# Reshaping a nanobody against a Clostridium DUF3783 protein

The nanobody covered a mostly helical surface near the C-terminus of its target, a DUF3783 domain-containing protein from Clostridium. Aromatic side chains lay toward both ends of this patch, with a histidine and several acidic residues between them.

Target sequence: MENKSQVLIYGFTNDEISQIKETFNESKIPSILTLSESMAKMKINDIMEGKENLTDDTKLPDEKLVLFNNVSDKKIEKVIPAVIKISNKKPIFAVVTPVSINWSLKYLIEHMIDERSWYLKNNKK

Starting nanobody: QVQLVQSGGGLVQAGGSLRLSCAASVRGFTVMAMGWYRQAPGKQRELVADILSSGSTDYADSGKGRFTISRDNAKNTVYLQMNRLKPEDTAVYYCHAFLRGRGSIDAWGQGTQVTVSS

Folding the sequences together gives this model.
Amino acid sequence: MENKSQVLIYGFTNDEISQIKETFNESKIPSILTLSESMAKMKINDIMEGKENLTDDTKLPDEKLVLFNNVSDKKIEKVIPAVIKISNKKPIFAVVTPVSINWSLKYLIEHMIDERSWYLKNNKK
Amino acid sequence: QVQLVQSGGGLVQAGGSLRLSCAASVRGFTVMAMGWYRQAPGKQRELVADILSSGSTDYADSGKGRFTISRDNAKNTVYLQMNRLKPEDTAVYYCHAFLRGRGSIDAWGQGTQVTVSS
């Protein structure tokens, strides 16, 4: 079963999206999918399969997300600093896993916020 | 040392209720998320419900409105209340936990059979 290499992004401005797409093209990342708040209750797997957006008034946290699916560690390490430089605030970076592929976009973002809080609490500078 | 111990399955008539429990015995890890998955014969394992330590929940459509997930953070225990059960809910139900410590672990319970007869 083939697993498509792609990146899902959420919460960036149109100008930021344009710059990110240019950066990812230079790094040979073949597919970028821009997420919207209307996808909040959609499962990650359904979004990646291109299923129709549900009309939904569910709100998402005010976060930026870069979600990697089947992208090599080398490419990820190269693009993260570039995206941080483009963004007006630090995005959440995550990879799709056999567990998280089943999560809704909203649940995934909330989980990542909890992970960030755990890291900050246990990793003060 | 991580162990998830499940209880609460069994045989029930259609329209009935069951409550599943899963306790996480963990040392050196924080239990970030817990949830329930199920697998019927010949099908892939599918999400039923997940819950974060903050209480935020995610439900699959198949059980929405009938199933309720909850957790007791002090006991690292997750519950699935299943109401108005249907024969199509028949499956092995697996507890899942996402653990964070020195690394990340997806841990799974042993499975419990739920059988709903018509």

All structures and binding outcomes here were computed, and none was measured in an assay. Numbering runs sequentially along each chain rather than following an antibody scheme, and every substitution was in the binder.

Initially, CDR2 lay across the target's Trp103, Ser104, Tyr107, Glu110 and His111. CDR1 covered the target's Asp114, Glu115 and Trp118, while CDR3 reached from its Val99 to its Tyr119. Each step began from the best design so far, called the parent sequence.

## Step 1: D50E, S56R, F98L, R100H

On a quick pass, D50E, S56R, F98L and R100H seemed to hurt predicted binding badly. In the parent sequence, Asp50 and Ser56 had hydrogen-bonded to the target's Trp103 and Glu110, Phe98 had rested on target His111, and Arg100 had formed a salt bridge with target Glu115. The variant could not be placed reliably. A mostly neutral histidine would replace that salt bridge poorly, but no single cause was isolated.

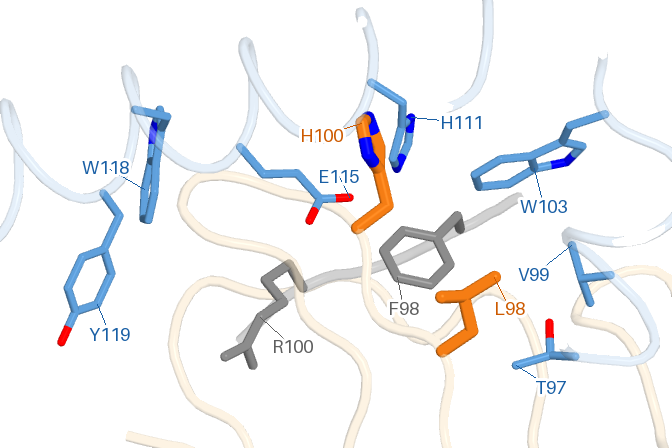
R100H and F98L, with old side chains gray, new ones orange, and target residues including His111, Glu115 and Trp118 blue. Here and below, any dashes link polar atoms that lie close in one sampled model; a bond that most other predictions lack is treated as absent in the text.

## Step 2: T30V, F98H

For the T30V and F98H variant, predicted binding deteriorated. Val30 still touched the target's Trp118 but lacked the hydroxyl for threonine's hydrogen bond. His98 stayed against target His111 and exchanged packing for a hydrogen bond at target Glu115.

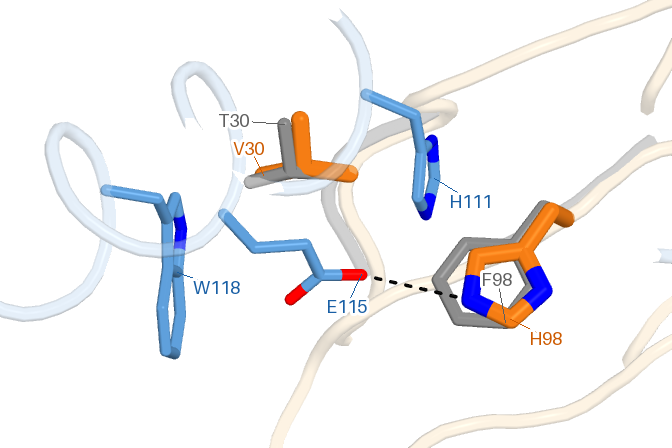
F98H and T30V beside the target's His111, Glu115 and Trp118.

## Step 3: D50N, L52F

With D50N and L52F in place, the binder was predicted to fall far short of the parent sequence. Asp50 and Leu52 had both leaned on the target's Tyr107. Removing a charge while adding a bulky ring may have upset that fit, though no dependable structure emerged to show it.

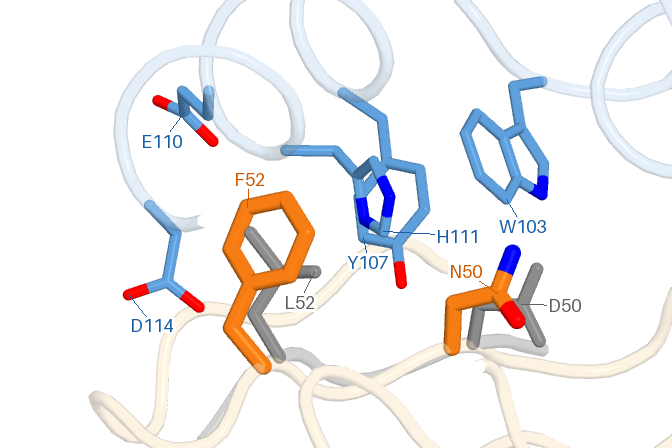
L52F and D50N near the target's Trp103, Tyr107 and His111.

## Step 4: M34P, D50Q, G101A, D106I

When M34P, D50Q, G101A and D106I were introduced, computed binding declined sharply. The binder's Met34 and Gly101 had only grazed the target, whereas its Asp50 and Asp106 had engaged target Trp103 and Val99. The new binding mode was uncertain. Proline, which lacks a backbone NH, might have disturbed the nanobody's own fold.

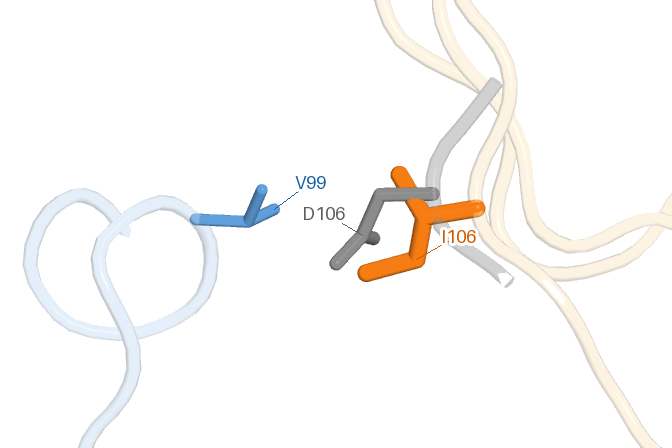
D106I beside the target's Val99, with the variant overlaid on the earlier design's pose.

## Step 5: D58L, F98H

With D58L and F98H in place, the modelled binder appeared to outbind the parent sequence, and both were carried forward. Asp58 had hydrogen-bonded to the target's Ser104; Leu58 instead lay against target Trp103 as well as Tyr107, rings that suit a nonpolar side chain. His98 again hydrogen-bonded to target Glu115.

The binder's Asp50 shifted its hydrogen bonding from target Trp103 to Tyr107, while binder Leu47 and Ser56 lost their links to target Asn102 and Glu110. Since F98H also featured in step 2, Leu58 was a tempting explanation, but neither substitution was tested alone.

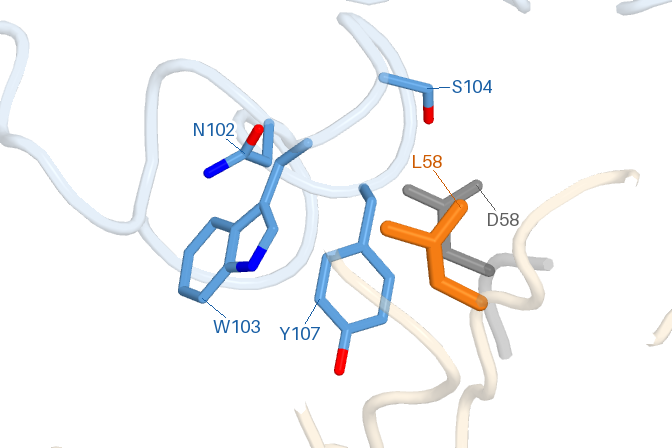
D58L beside the target's Trp103, Ser104 and Tyr107.

## Step 6: A33S, I51L, L52I, L58A

A first look at A33S, I51L, L52I and L58A suggested much weaker predicted binding. The binder's positions 33, 50 and 58 all stopped packing against the target's Trp103. Ser33 gained a hydrogen bond to target His111 and Ile52 reached target Asp114, but uncovering the tryptophan plausibly cost more.

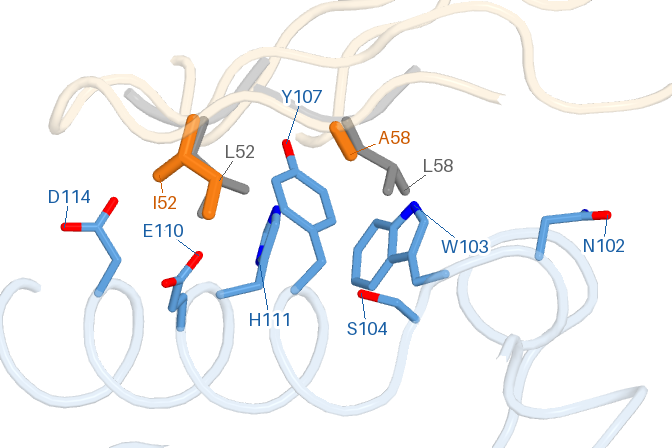
L52I and L58A near the target's Trp103, Tyr107 and Asp114.

## Step 7: L52I, S53G

For the L52I and S53G variant, binding was expected to weaken. Ile52 added contact with the target's Asp114, but the backbone hydrogen bonds from binder positions 50 and 52 to target Tyr107 disappeared, as did binder Tyr37's bond to target Trp103. Gly53, like serine, only brushed the target. Isoleucine's branching near the backbone or glycine's flexibility may have shifted CDR2.

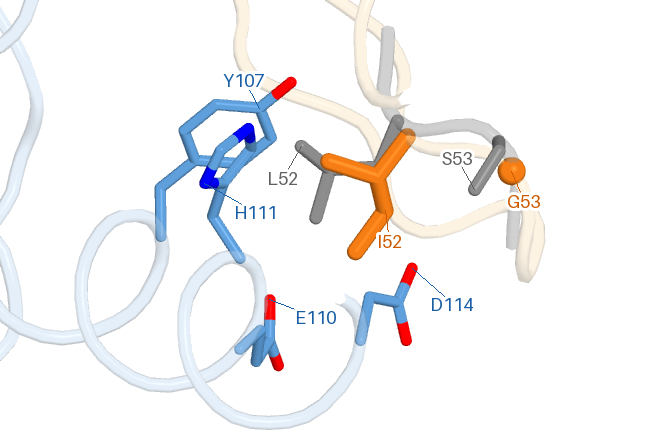
L52I and S53G beside the target's Tyr107, Glu110, His111 and Asp114.

## Step 8: G101P

With G101P in place, the binder greatly underperformed the parent sequence in the prediction. Gly101 in CDR3 had scarcely reached the target's Trp118, and proline made no lasting contact, so contacts did not explain the drop. The loop may have needed backbone angles that glycine allows and proline forbids.

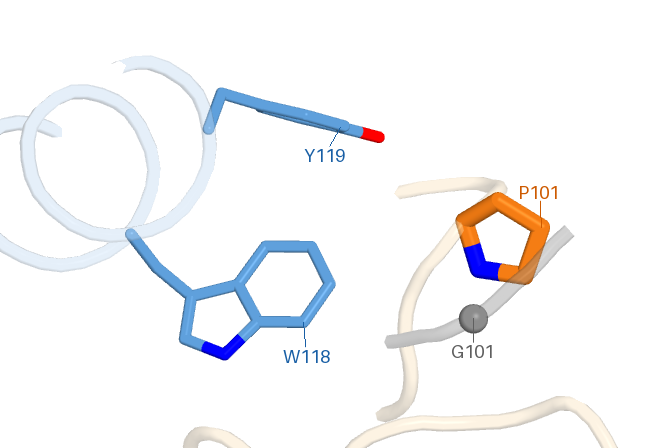
G101P near the target's Trp118 and Tyr119.

## Step 9: A33K, L52P, S56R, L58F

When A33K, L52P, S56R and L58F entered the parent sequence, predicted binding fell steeply, leaving no trustworthy complex. Binder Ala33 and Leu58 had both touched the target's Trp103, where larger residues might have crowded each other. Proline could also have distorted the backbone through which Leu52 had bonded to target Tyr107.

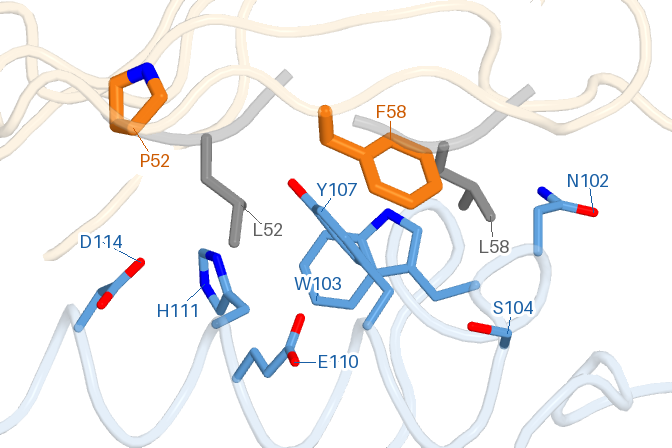
L52P and L58F near the target's Trp103, Tyr107 and His111.

## Step 10: A33G, I51L, L52V, H98Y

Carrying A33G, I51L, L52V and H98Y, the modelled binder appeared far weaker than the parent sequence. Tyr98 kept the hydrogen bond to the target's Glu115, but binder Gly33 and Asp50 no longer packed against target Trp103, and the shorter Val52 lost target Glu110. As in step 6, new hydrogen bonds elsewhere apparently could not make up for lost packing.

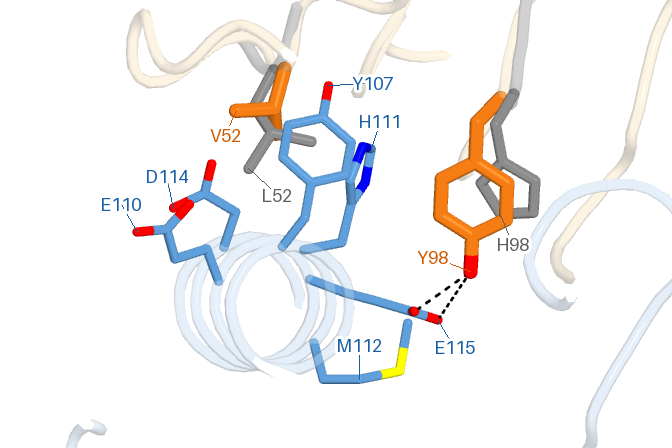
L52V and H98Y near the target's Tyr107, His111 and Glu115.

## Step 11: S53R

On a quick pass, S53R seemed to help predicted binding, and it joined the parent sequence. Serine and arginine alike only skimmed the target's Asp114, so the contacts gave no explanation. One possibility was longer-range attraction between the added positive charge on CDR2 and this acidic stretch of helix.

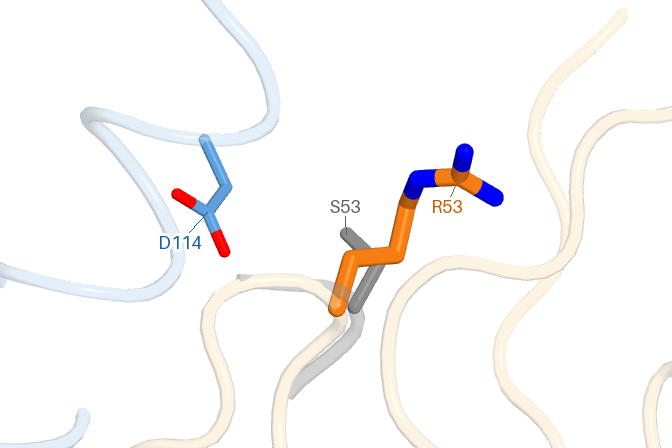
S53R beside the target's Asp114.

## Step 12: F29Y, T30V, M32F, D50G

For the F29Y, T30V, M32F and D50G variant, computed binding improved, and all four were kept. Phe32 replaced flexible methionine with a flat ring over the same target residues, Asp114, Glu115 and Trp118. Val30 touched that tryptophan without a hydrogen bond, Tyr29 made no stable contact, and Gly50 largely let go of target Trp103 and Tyr107.

The binder's Arg53 gained a backbone hydrogen bond to target Asp114, while Leu52 lost its own to target Tyr107. Broader packing at position 32 or less negative charge facing an acidic target could have helped, but these effects were not separated.

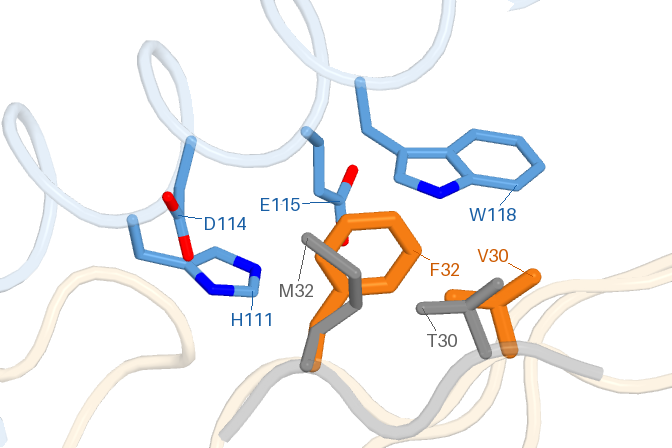
M32F and T30V beside the target's Asp114, Glu115 and Trp118.

## Step 13: F32L, G50N, L52I, R53N

With F32L, G50N, L52I and R53N in place, the binder was predicted to trail the parent sequence by a wide margin. The substitutions altered Phe32 and Leu52, which together had spanned the target helix from Tyr107 to Trp118, and removed the helpful Arg53. Without a reliable placement, the loss could not be traced further.

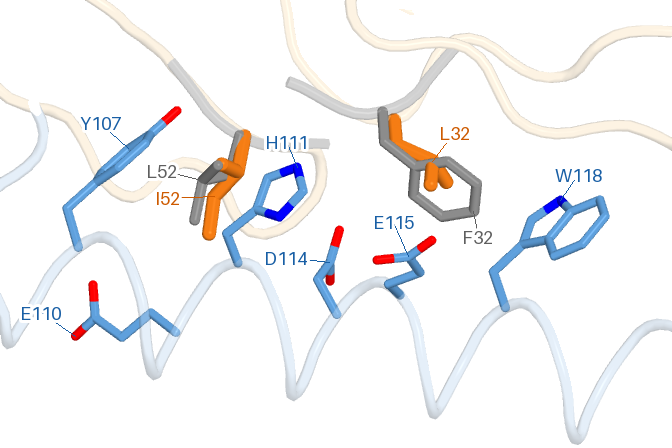
L52I and F32L near the target's Tyr107, His111 and Trp118.

## Step 14: L52Y

When L52Y was introduced alone, expected binding dropped drastically. Leu52 had nestled among the target's Tyr107, Glu110 and His111, and the tyrosine variant found no convincing position. Together with the phenylalanine in step 3, this suggested too little room for an aromatic ring.

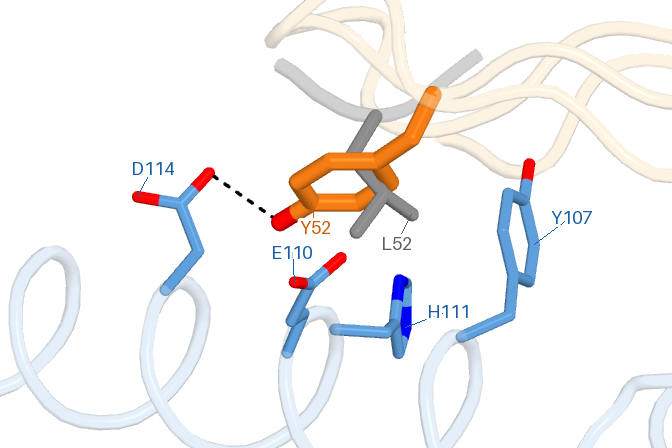
L52Y beside the target's Tyr107, Glu110 and His111.

## Step 15: V30T

With V30T in place, the modelled binder appeared to match the parent sequence, so Val30 stayed. The similarly shaped threonine also rested on the target's Trp118, without regaining its original hydrogen bond. This implied that T30V had contributed little to step 12.

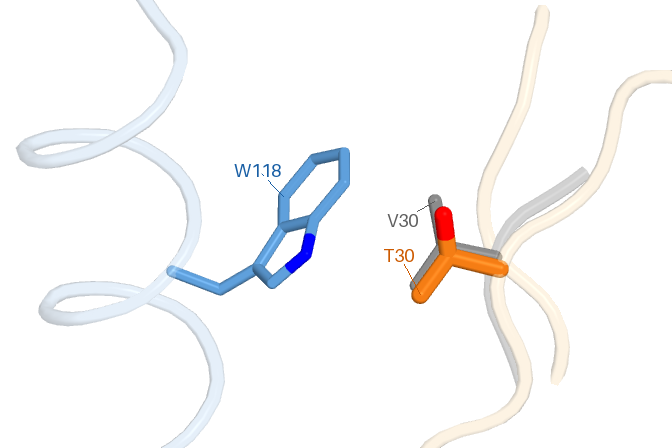
V30T beside the target's Trp118.

## Step 16: F32L, I105S

A quick look at F32L and I105S suggested that they hurt predicted binding. Leu32 kept the target's Glu115 and Trp118 but traded Asp114 for His111. Target Glu115 lost its hydrogen bond with binder His98 and gained one with binder Ser104. Position 105 made no steady contact either way, which pointed toward the lost ring, although an indirect effect on CDR3 remained possible.

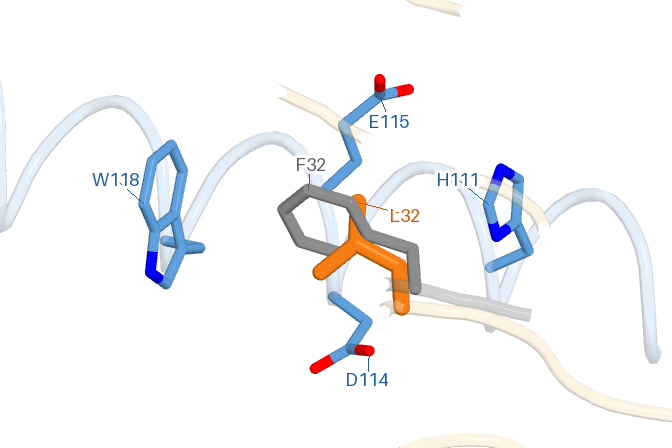
F32L beside the target's His111, Asp114, Glu115 and Trp118.

## Step 17: L52S, L58F, H96W, G101D

For the L52S, L58F, H96W and G101D variant, predicted binding deteriorated severely, and the complex was unresolved. The binder lost both leucines around the target's Tyr107, enlarged the residue facing target Val99, and replaced the glycine implicated in step 8. Any of these could have contributed.

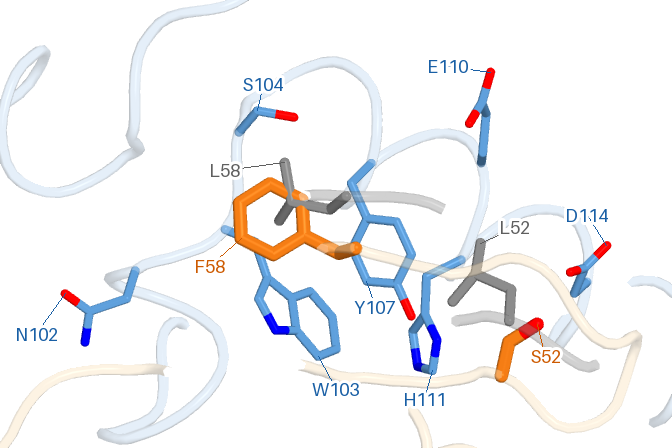
L52S and L58F near the target's Trp103, Tyr107 and His111.

## Step 18: S56Y

With S56Y in place, the binder roughly equalled the parent sequence in predicted binding, and Ser56 was retained. Serine had hardly touched the target's Tyr107 and Glu110; tyrosine lay against both and reached target Lys106. The extra contact brought no evident benefit, perhaps because it sat at the exposed rim.

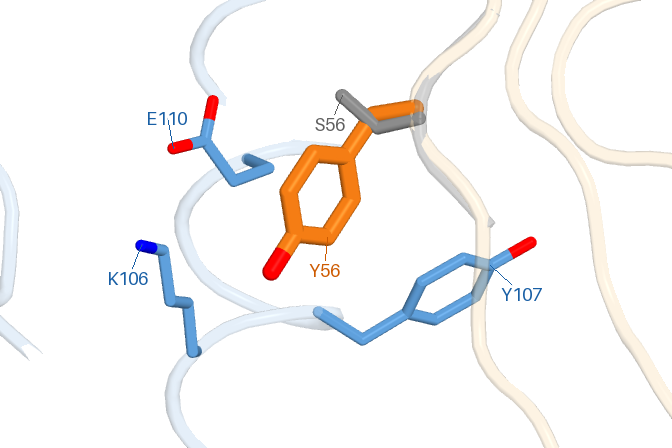
S56Y beside the target's Lys106, Tyr107 and Glu110.

## The resulting design and what the predictions favored

The best design came from step 12. It carried F29Y, T30V, M32F, D50G, S53R, D58L and F98H, and was predicted to bind far better than the starting nanobody, with a confidently modelled interface.

Final sequence: QVQLVQSGGGLVQAGGSLRLSCAASVRGYVVFAMGWYRQAPGKQRELVAGILRSGSTLYADSGKGRFTISRDNAKNTVYLQMNRLKPEDTAVYYCHAHLRGRGSIDAWGQGTQVTVSS

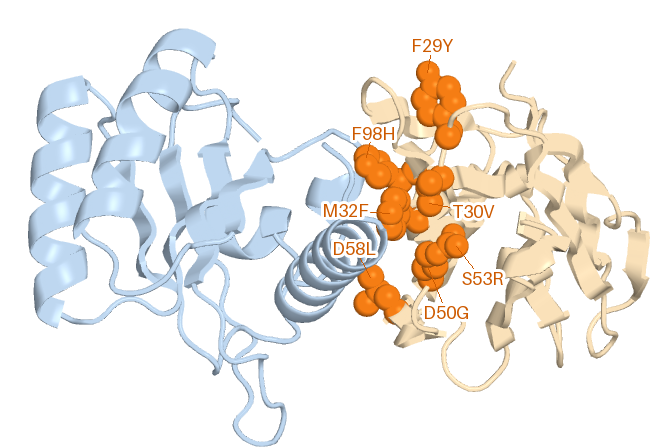
The final complex, with the target pale blue, the binder pale orange, and side chains that differ from the start as orange spheres.

The predictions favored closely fitted nonpolar cover for the target's aromatic residues: binder Ala33 and Leu58 on Trp103, Leu52 and Leu58 on Tyr107, and Phe32 plus valine or threonine at position 30 on Trp118. The acidic helix suited polar or positive partners, with binder His98 and Arg100 engaging target Glu115 and binder Arg53 near target Asp114. The binder's Tyr37 and Ile51 backbone added hydrogen bonds to target Trp103 and Tyr107, while its His96 and Asp106 covered target Val99.

The clearest things to avoid in the binder were tyrosine at position 52 and proline at 101, each highly unfavorable alone. Every variant that replaced Leu52, Ala33 or Gly101 fared worse, as did those with glutamate, glutamine or asparagine at position 50, although most carried other substitutions too. Overall, the predictions favored preserving the packing around the target's Trp103 and Tyr107 over collecting extra contacts elsewhere.